The target was a peptidase C39 domain-containing protein from Pseudomonadota.

Target sequence: MPRTLRFLLLALCLGGCATQPTPTIDAFAQNSANNSFESSHRSFRENGLVLPVVHDQQREQQSCGANALASIVNYWRSAGAVNGQAIYAATPPADPRGYNLNELLTLARAHGLAGNAVRLDRAGIIQELEHGRPVLAPVLVPAIFVADRRAPAEDAPVVGLVSRTLVGRVGWTLEQTHLGMVSHYVVVAGYDAHRFVVVEPVRGYRTISFDRLDRYRRPYDNAALVLSGPHPPPATRQKRPAPHREL

Starting minibinder sequence: MIRELDVEIENDDEEYPVRARDDDDNEVEGDLEVFRDEDDPDEWLGVAHYYDADGRLEAELVRLRA

Predicted structure:
Amino acid sequence: MPRTLRFLLLALCLGGCATQPTPTIDAFAQNSANNSFESSHRSFRENGLVLPVVHDQQREQQSCGANALASIVNYWRSAGAVNGQAIYAATPPADPRGYNLNELLTLARAHGLAGNAVRLDRAGIIQELEHGRPVLAPVLVPAIFVADRRAPAEDAPVVGLVSRTLVGRVGWTLEQTHLGMVSHYVVVAGYDAHRFVVVEPVRGYRTISFDRLDRYRRPYDNAALVLSGPHPPPATRQKRPAPHREL
Amino acid sequence: MIRELDVEIENDDEEYPVRARDDDDNEVEGDLEVFRDEDDPDEWLGVAHYYDADGRLEAELVRLRA
């Protein structure tokens, strides 16, 4: 093997942007399932649910947590209130491999959000989404999941370039063994009958099956941030009442 | 909810300006982020971001046909 190929493979293994997230939080807070927020009685929609989280583009290898957080701050406060590059530049992660959940929780609070680090299973994530709260989650994903198919980011490893021609077979094999997995942050912004809708800071919106996201979250023991702003969560679009329903 | 879209799509992993109609027959403008399903790459999907008649930002998952 040439030295160049070996360095590329090693760079893939070091390309993550979330440090081991099991923070020493003495207790996970109860998720929002018990929160009787004024919109807590929303029913599951047949067409699914997507909260209007706007993708904040990751441009630095270690900044994914900042980009994920920025998209949530903007959802709660206002479009364009922050950007992840500015958060990253002002408060880089202590570990050069990326933020941990305690750092992101501290940053969320510094940007006017309230919240907790919690453990959420699949149903808990869905309950958060039904209450209008996007979920910030660390994941361990195959490198191809975050590869820019057009070109890698300037600071990213060359993972996308190397694995482009082998995506289907190599990606599946790497998932089964966790070989070539990278740490990352995603925002769970929605779901339908079959899958989650996530915002991934490098590539943007993706759908991912329930089982696959469960596997990607298991190395982090289902850790997540639940965050809310000072205002009620934005309502999912609802049909207007018929004129004959007015009192 | 988006009822119909007017967009020409060439690539995945791209954003496209869209014009659409919602359930109340309002014209709305927004952006469509196009991607493929991670489990079925033949399934083309999009998330539309648009402002409704009340000025609220909305998002919707749409299934795109080739």

All structures and binding effects here, however plausible, were predicted rather than measured.

## Step 1: positions 1, 47 and 50

Mutating the binder's Met1 to Glu, Val47 to Ile and Tyr50 to Gln was predicted to be unfavorable for binding, so the starting design remained the reference, the best design so far. Ile47 rested on target Tyr205 as valine had, and Glu1 gained a backbone hydrogen bond to target Asn47. However, Gln50 lost a faint contact with target Arg237, and the binder shifted, giving up salt bridges to target Arg150 and Arg203.

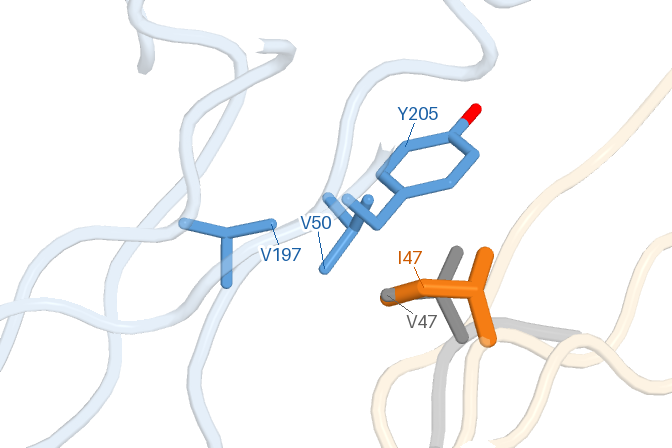
Val47 to Ile, with the old side chain in gray, the new one in orange, and target Val50, Val197 and Tyr205 in blue. Here and below, any dashes link polar atoms that lie close in one sampled model; only those that persist from model to model count as bonds in the text.

## Step 2: positions 33, 38 and 66

Glu33 to Gln, Glu38 to Asp and Ala66 to Asp, when placed in the reference, seemed inconsequential for predicted binding and were not kept. Gln33 stayed against target Tyr205 but lost the hydrogen bond to its backbone. The shorter Asp38 kept the salt bridge to target Arg206, while trading target Phe145 for Ile208 and a backbone hydrogen bond with Thr207. Position 66 stayed off the interface. Gains and losses may have cancelled.

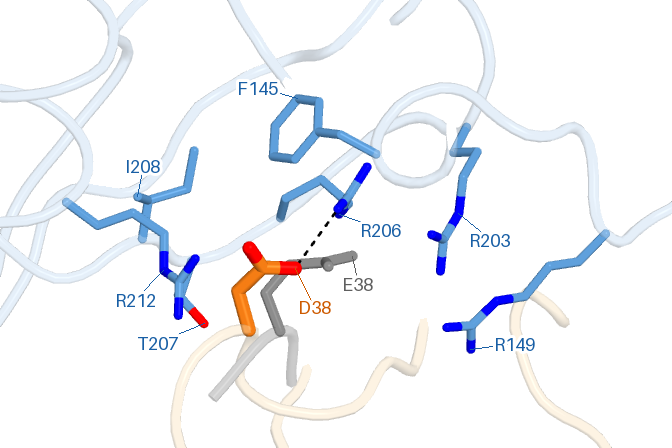
Glu38 to Asp, near target Phe145, Arg206, Thr207 and Ile208.

## Step 3: positions 33, 49 and 51

The variant with Glu33 to Gln, His49 to Leu and Tyr51 to Arg was predicted to bind better and became the reference. His49 had touched target Pro52 and Tyr205 and hydrogen-bonded to the Val53 backbone. Leucine instead settled against target Pro52 and Val54, a nonpolar patch that plausibly suited it. Gln33 now hydrogen-bonded to the target backbone at Arg203 as well as Tyr205, while position 51 made no lasting contact. No single mutation could be credited.

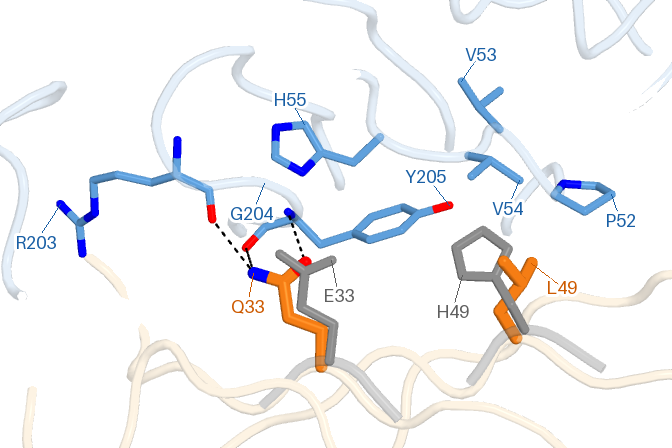
Glu33 to Gln and His49 to Leu, with target Pro52, Val54, Arg203 and Tyr205.

## Step 4: positions 38, 43 and 61

Glu38 to Asp, Glu43 to Lys and Leu61 to Ile were computed to be strongly unfavorable together and were dropped. Lys43 lost the salt bridge to target Arg195, putting a positive charge where a negative one had been paired. Asp38 moved from target Phe145 and Arg206 to Ile208 and Arg212, and Ile61 left target Thr207 for Val50 and Asp192. Binder Asp37 and Leu45 also lost hold of that threonine, suggesting that the whole patch was disturbed.

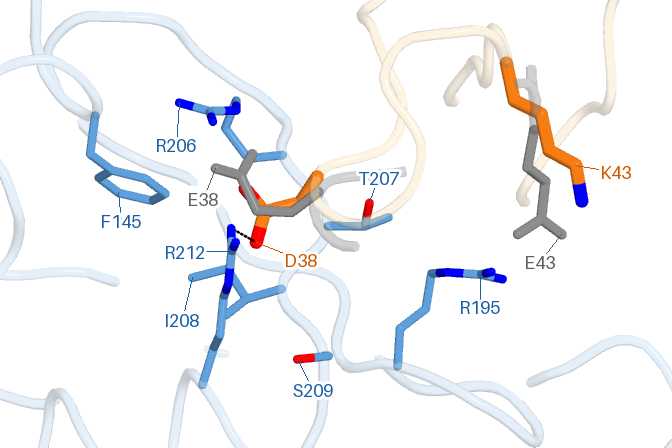
Glu38 to Asp and Glu43 to Lys, with target Arg195, Arg206 and Arg212.

## Step 5: positions 45 and 56

In the reference, Leu45 to Phe and Arg56 to Glu appeared to make no difference to modelled binding, and neither was retained. Phenylalanine covered target Arg195 and Thr207 just as leucine had. Glu56 turned a like-charge encounter with target Arg237 into a salt bridge, but binder Glu43 lost its own bridge to target Arg195, perhaps offsetting the gain.

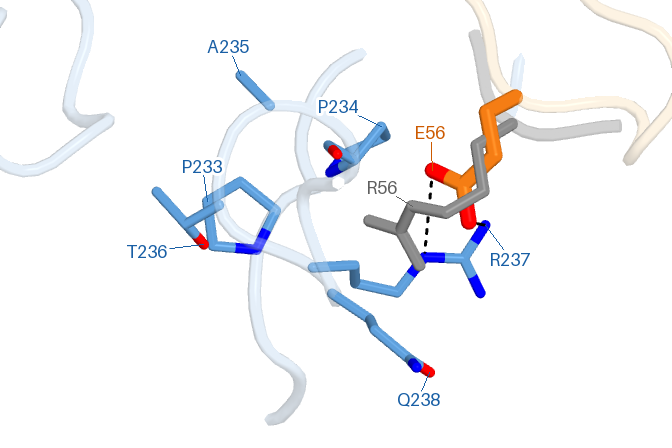
Arg56 to Glu, beside the target stretch from Pro233 to Gln238.

## Step 6: positions 56 and 63

The Arg56 to Glu, Arg63 to Glu variant was expected to bind about as well as the reference, which stayed in place. Glu56 again paired with target Arg237, and Glu63 removed a positive charge near target Arg195 without finding a partner. Binder Asp12 lost its salt bridge to target Arg149. Relieving these apparent repulsions brought no net benefit.

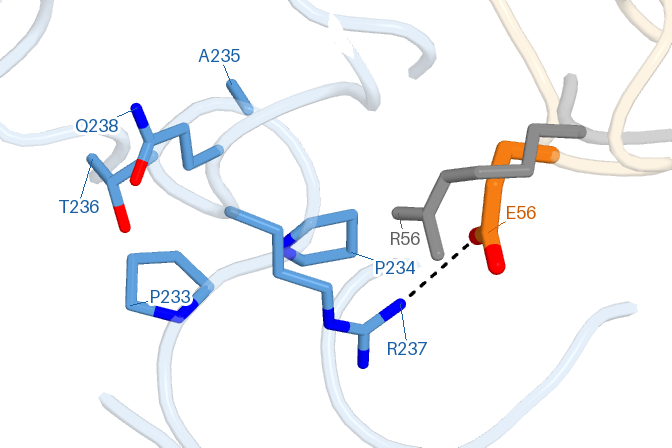
Arg56 to Glu, with target Thr236, Arg237 and Gln238.

## Step 7: positions 14, 58 and 66

Glu14 to Asn, Glu58 to Arg and Ala66 to Gln were jointly favorable for predicted binding and were carried forward. Asn14 leaned on target Arg150, where glutamate had held no stable contact. Arg58 only grazed target Pro52, Ala235 and Arg237, little more than glutamate had, and Gln66 stayed free. These contacts explained little, though a shift in pose may have helped by adding hydrogen bonds from binder Met1 and Asp39 to target Asn47 and Ser209, respectively.

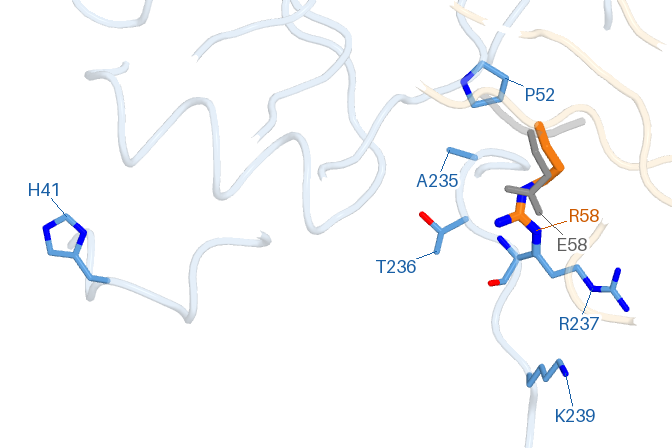
Glu58 to Arg, near target Pro52, Ala235 and Arg237.

## Step 8: positions 38 and 60

Added to the new reference, Glu38 to Thr and Glu60 to Asp seemed to leave computed binding about the same and were set aside. Threonine replaced the salt bridge to target Arg206 with a hydrogen bond, kept target Phe145, reached Ile208 and hydrogen-bonded to the Thr207 backbone. Against that, Asp60 lost a slight contact with target Val50, and binder Met1 lost its bond to target Asn47.

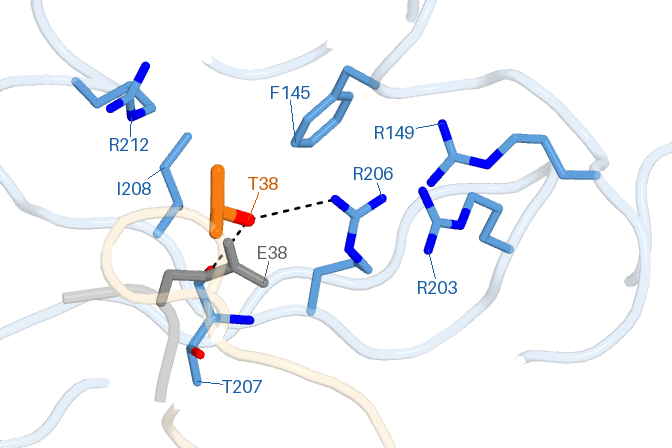
Glu38 to Thr, with target Phe145, Arg206, Thr207 and Ile208.

## Step 9: positions 35 and 43

The Phe35 to Met, Glu43 to His variant was predicted to bind worse and was discarded. The phenyl ring had spanned target Tyr205, Arg206 and Thr207, whereas the slimmer methionine missed Thr207. Histidine lost the salt bridge to target Arg195, as lysine had in step 4. Either loss could have contributed.

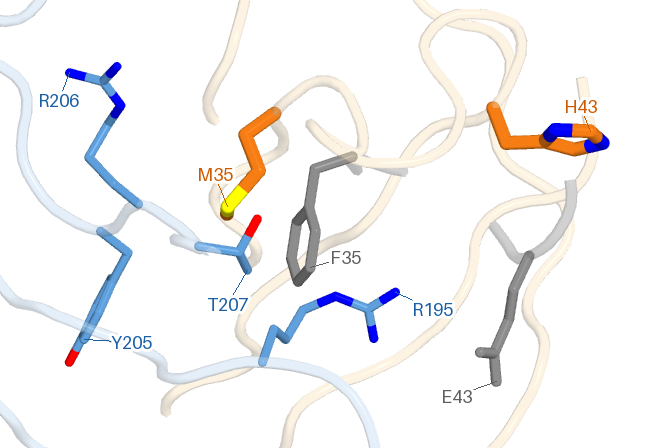
Phe35 to Met and Glu43 to His, with target Arg195, Tyr205, Arg206 and Thr207.

## Step 10: positions 35, 37 and 51

Phe35 to Tyr, Asp37 to Gly and Arg51 to Leu were highly unfavorable for modelled binding and were rejected. The binder could not be placed reliably, leaving only the old contacts as clues. Asp37 had formed a salt bridge with target Arg195 and a hydrogen bond with Thr207, and glycine had no side chain to do either. Tyr35 also added a hydroxyl to a ring that had lain against the target strand. Arg51 had merely brushed target Ala79.

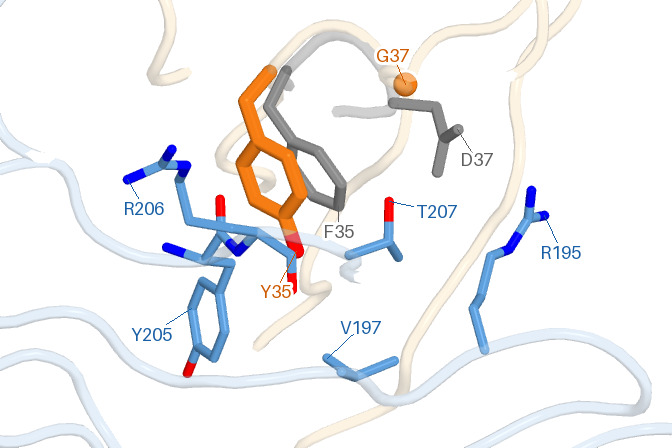
Phe35 to Tyr and Asp37 to Gly, laid onto the reference pose near target Arg195, Tyr205 and Thr207.

## Step 11: positions 51 and 59

Arg51 to Trp and Ala59 to Trp, when introduced into the reference, seemed very damaging to predicted binding and were not kept. No trustworthy complex emerged. Ala59 had sat against target Val50 and Pro52, so an indole probably could not fit in place of its methyl group. Position 51 had been marginal, though its role was not tested separately.

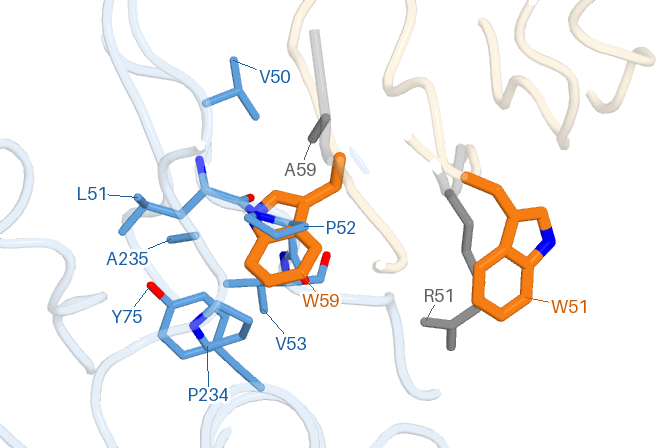
Ala59 to Trp and Arg51 to Trp, overlaid on the reference pose with target Val50, Pro52 and Tyr75.

## Step 12: positions 36, 57 and 63

The variant carrying Arg36 to Tyr, Leu57 to Arg and Arg63 to Glu was computed to bind worse, so the reference stood. Tyr36 gained a hydrogen bond to target Arg149. Arg57 kept leucine's contact with target Pro52 and reached Tyr75 and Pro234, while position 63 remained unengaged. Elsewhere, the hydrogen bonds to target Asn47 and the Ser209 backbone disappeared, which may have outweighed the additions.

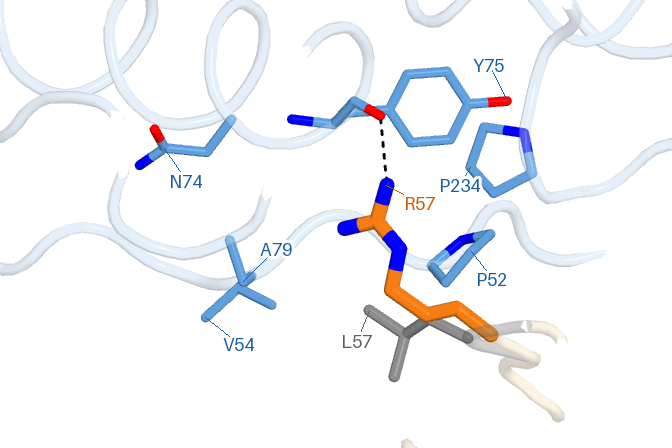
Leu57 to Arg, with target Pro52, Tyr75 and Pro234.

## Step 13: positions 12, 33 and 60

Asp12 to Pro, Gln33 to Phe and Glu60 to Pro were predicted to be severely unfavorable and were dropped. The variant had no dependable pose. Gln33 had hydrogen-bonded to the backbone of target Tyr205, which a phenyl side chain could not do. Asp12 and Glu60 had hardly met the target, but proline lacks a backbone NH and may have disrupted the binder's strand at position 60.

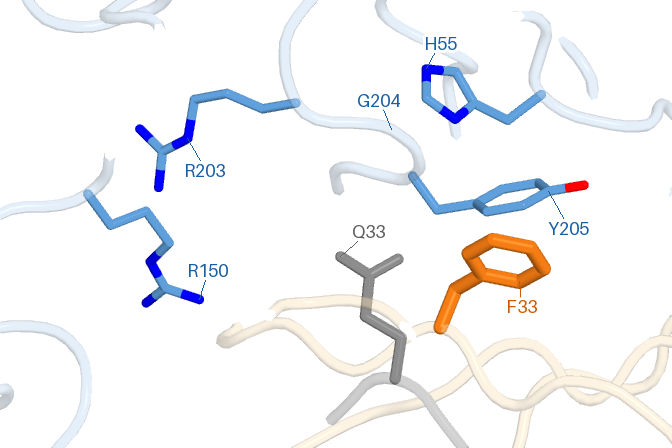
Gln33 to Phe, near target Arg203, Gly204 and Tyr205.

## Step 14: positions 12, 38 and 57

Placing Asp12 to Ser, Glu38 to Asp and Leu57 to Arg in the reference appeared to weaken modelled binding, and none was retained. Ser12 lost a glancing contact with target Ala151. Asp38 held target Arg206 but lost Phe145, as in steps 2 and 4. Arg57 repeated its contacts from step 12, again in a poorer design, hinting that its longer reach was not useful.

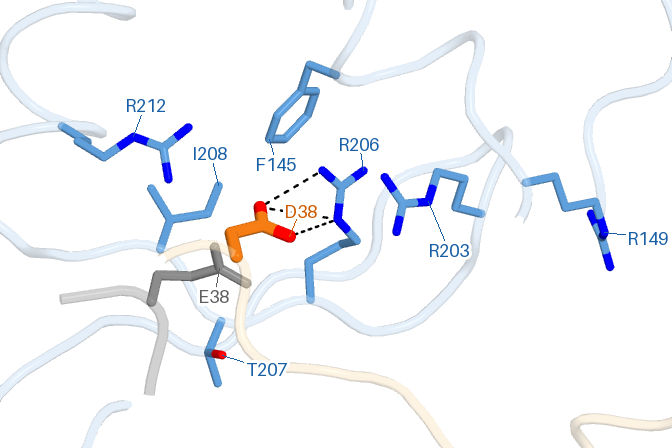
Glu38 to Asp, with target Phe145, Arg206 and Ile208.

## Step 15: positions 45 and 59

The Leu45 to Lys, Ala59 to Arg variant was expected to bind far worse and was rejected. With no reliable placement, the cause could only be inferred. Leu45 had lain against target Arg195 and Thr207, where lysine would bring like charges together. Arginine at 59, like tryptophan earlier, was probably too large for the space against target Val50 and Pro52.

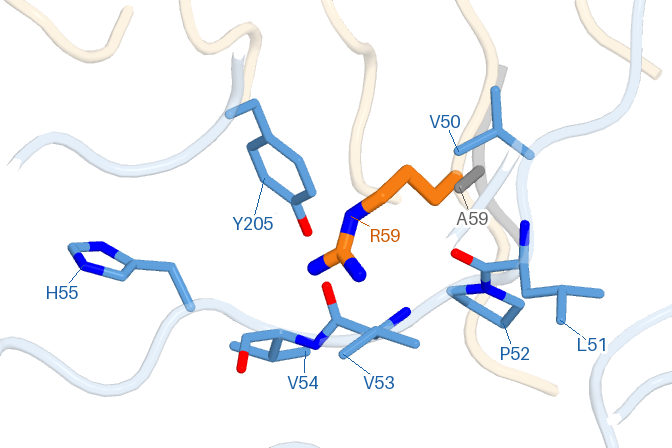
Ala59 to Arg, superimposed on the reference pose beside target Val50, Pro52 and Tyr205.

## Step 16: positions 38 and 45

Glu38 to Thr with Leu45 to Met was favorable for predicted binding, and this variant became the reference. Thr38 again exchanged the salt bridge to target Arg206 for hydrogen bonds to that residue and the Thr207 backbone, while nestling against target Phe145 and Ile208. Its hydroxyl and methyl groups plausibly suited this mixed surface. Met45 kept leucine's contacts with target Arg195 and Thr207. Since Thr38 had brought no gain in step 8, either Asp60 had masked a benefit there or the flexible methionine contributed here.

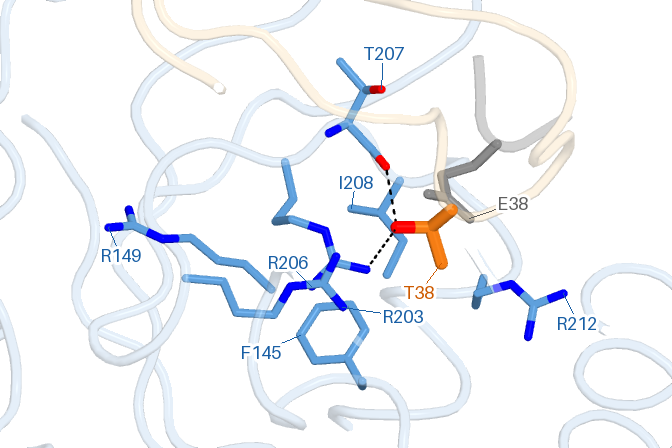
Glu38 to Thr, among target Phe145, Arg206, Thr207 and Ile208.

## Step 17: positions 12, 22 and 61

Asp12 to Glu, Asp22 to Glu and Leu61 to Phe, once in the reference, seemed strongly unfavorable to computed binding and were discarded. Glu12 traded a faint contact with target Arg150 for a salt bridge to Arg203, and position 22 stayed clear of the target. Phe61 kept leucine's contacts with target Asp192, Val197 and Thr207 and added Val50. The contacts did not explain the large drop, although the pose shifted, possibly to accommodate the ring.

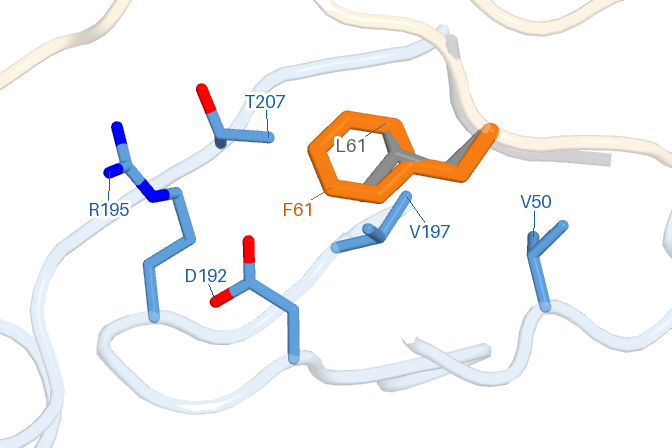
Leu61 to Phe, with target Val50, Asp192, Val197 and Thr207.

## What the predictions favored

The best design came from step 16 and was predicted to bind far better than the start. It carried Glu14 to Asn, Glu33 to Gln, Glu38 to Thr, Leu45 to Met, His49 to Leu, Tyr51 to Arg, Glu58 to Arg and Ala66 to Gln.

Final sequence: MIRELDVEIENDDNEYPVRARDDDDNEVEGDLQVFRDTDDPDEWMGVALYRDADGRLRAELVRLRQ

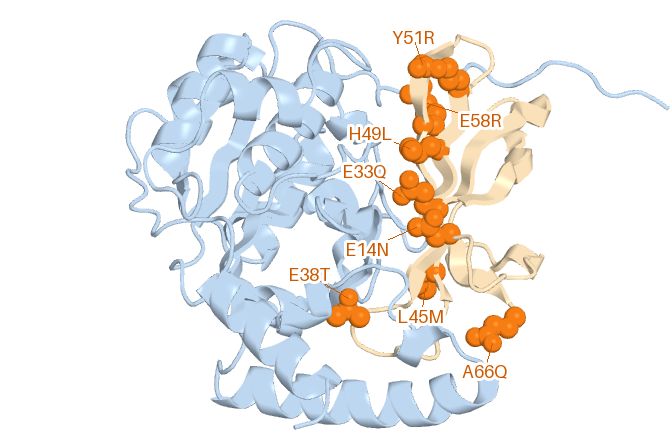
The whole final complex, with the target in pale blue, the binder in pale orange and the side chains that differ from the start as orange spheres.

The predictions favored a binder that followed the target strand from Tyr205 to Ser209 closely. On the binder, that meant polar Gln33, aromatic Phe35, aliphatic Val47 and a residue at 38, such as threonine, that could hydrogen-bond while touching target Phe145. Acidic side chains were favored at binder positions 37 and 43, facing target Arg195, and at 39, facing target Arg212.

Nonpolar side chains carried much of the rest: binder Leu49, Leu57 and the small Ala59 around target Pro52, and binder Met45 and Leu61 over target Thr207.

The predictions went against designs with bulk at 59, positive charge at 43, 45 or 57, glycine at 37, proline at 60, phenylalanine at 33, or the replacements tried for Phe35 and Leu61. Because mutations always came in groups, each of these preferences remained an inference.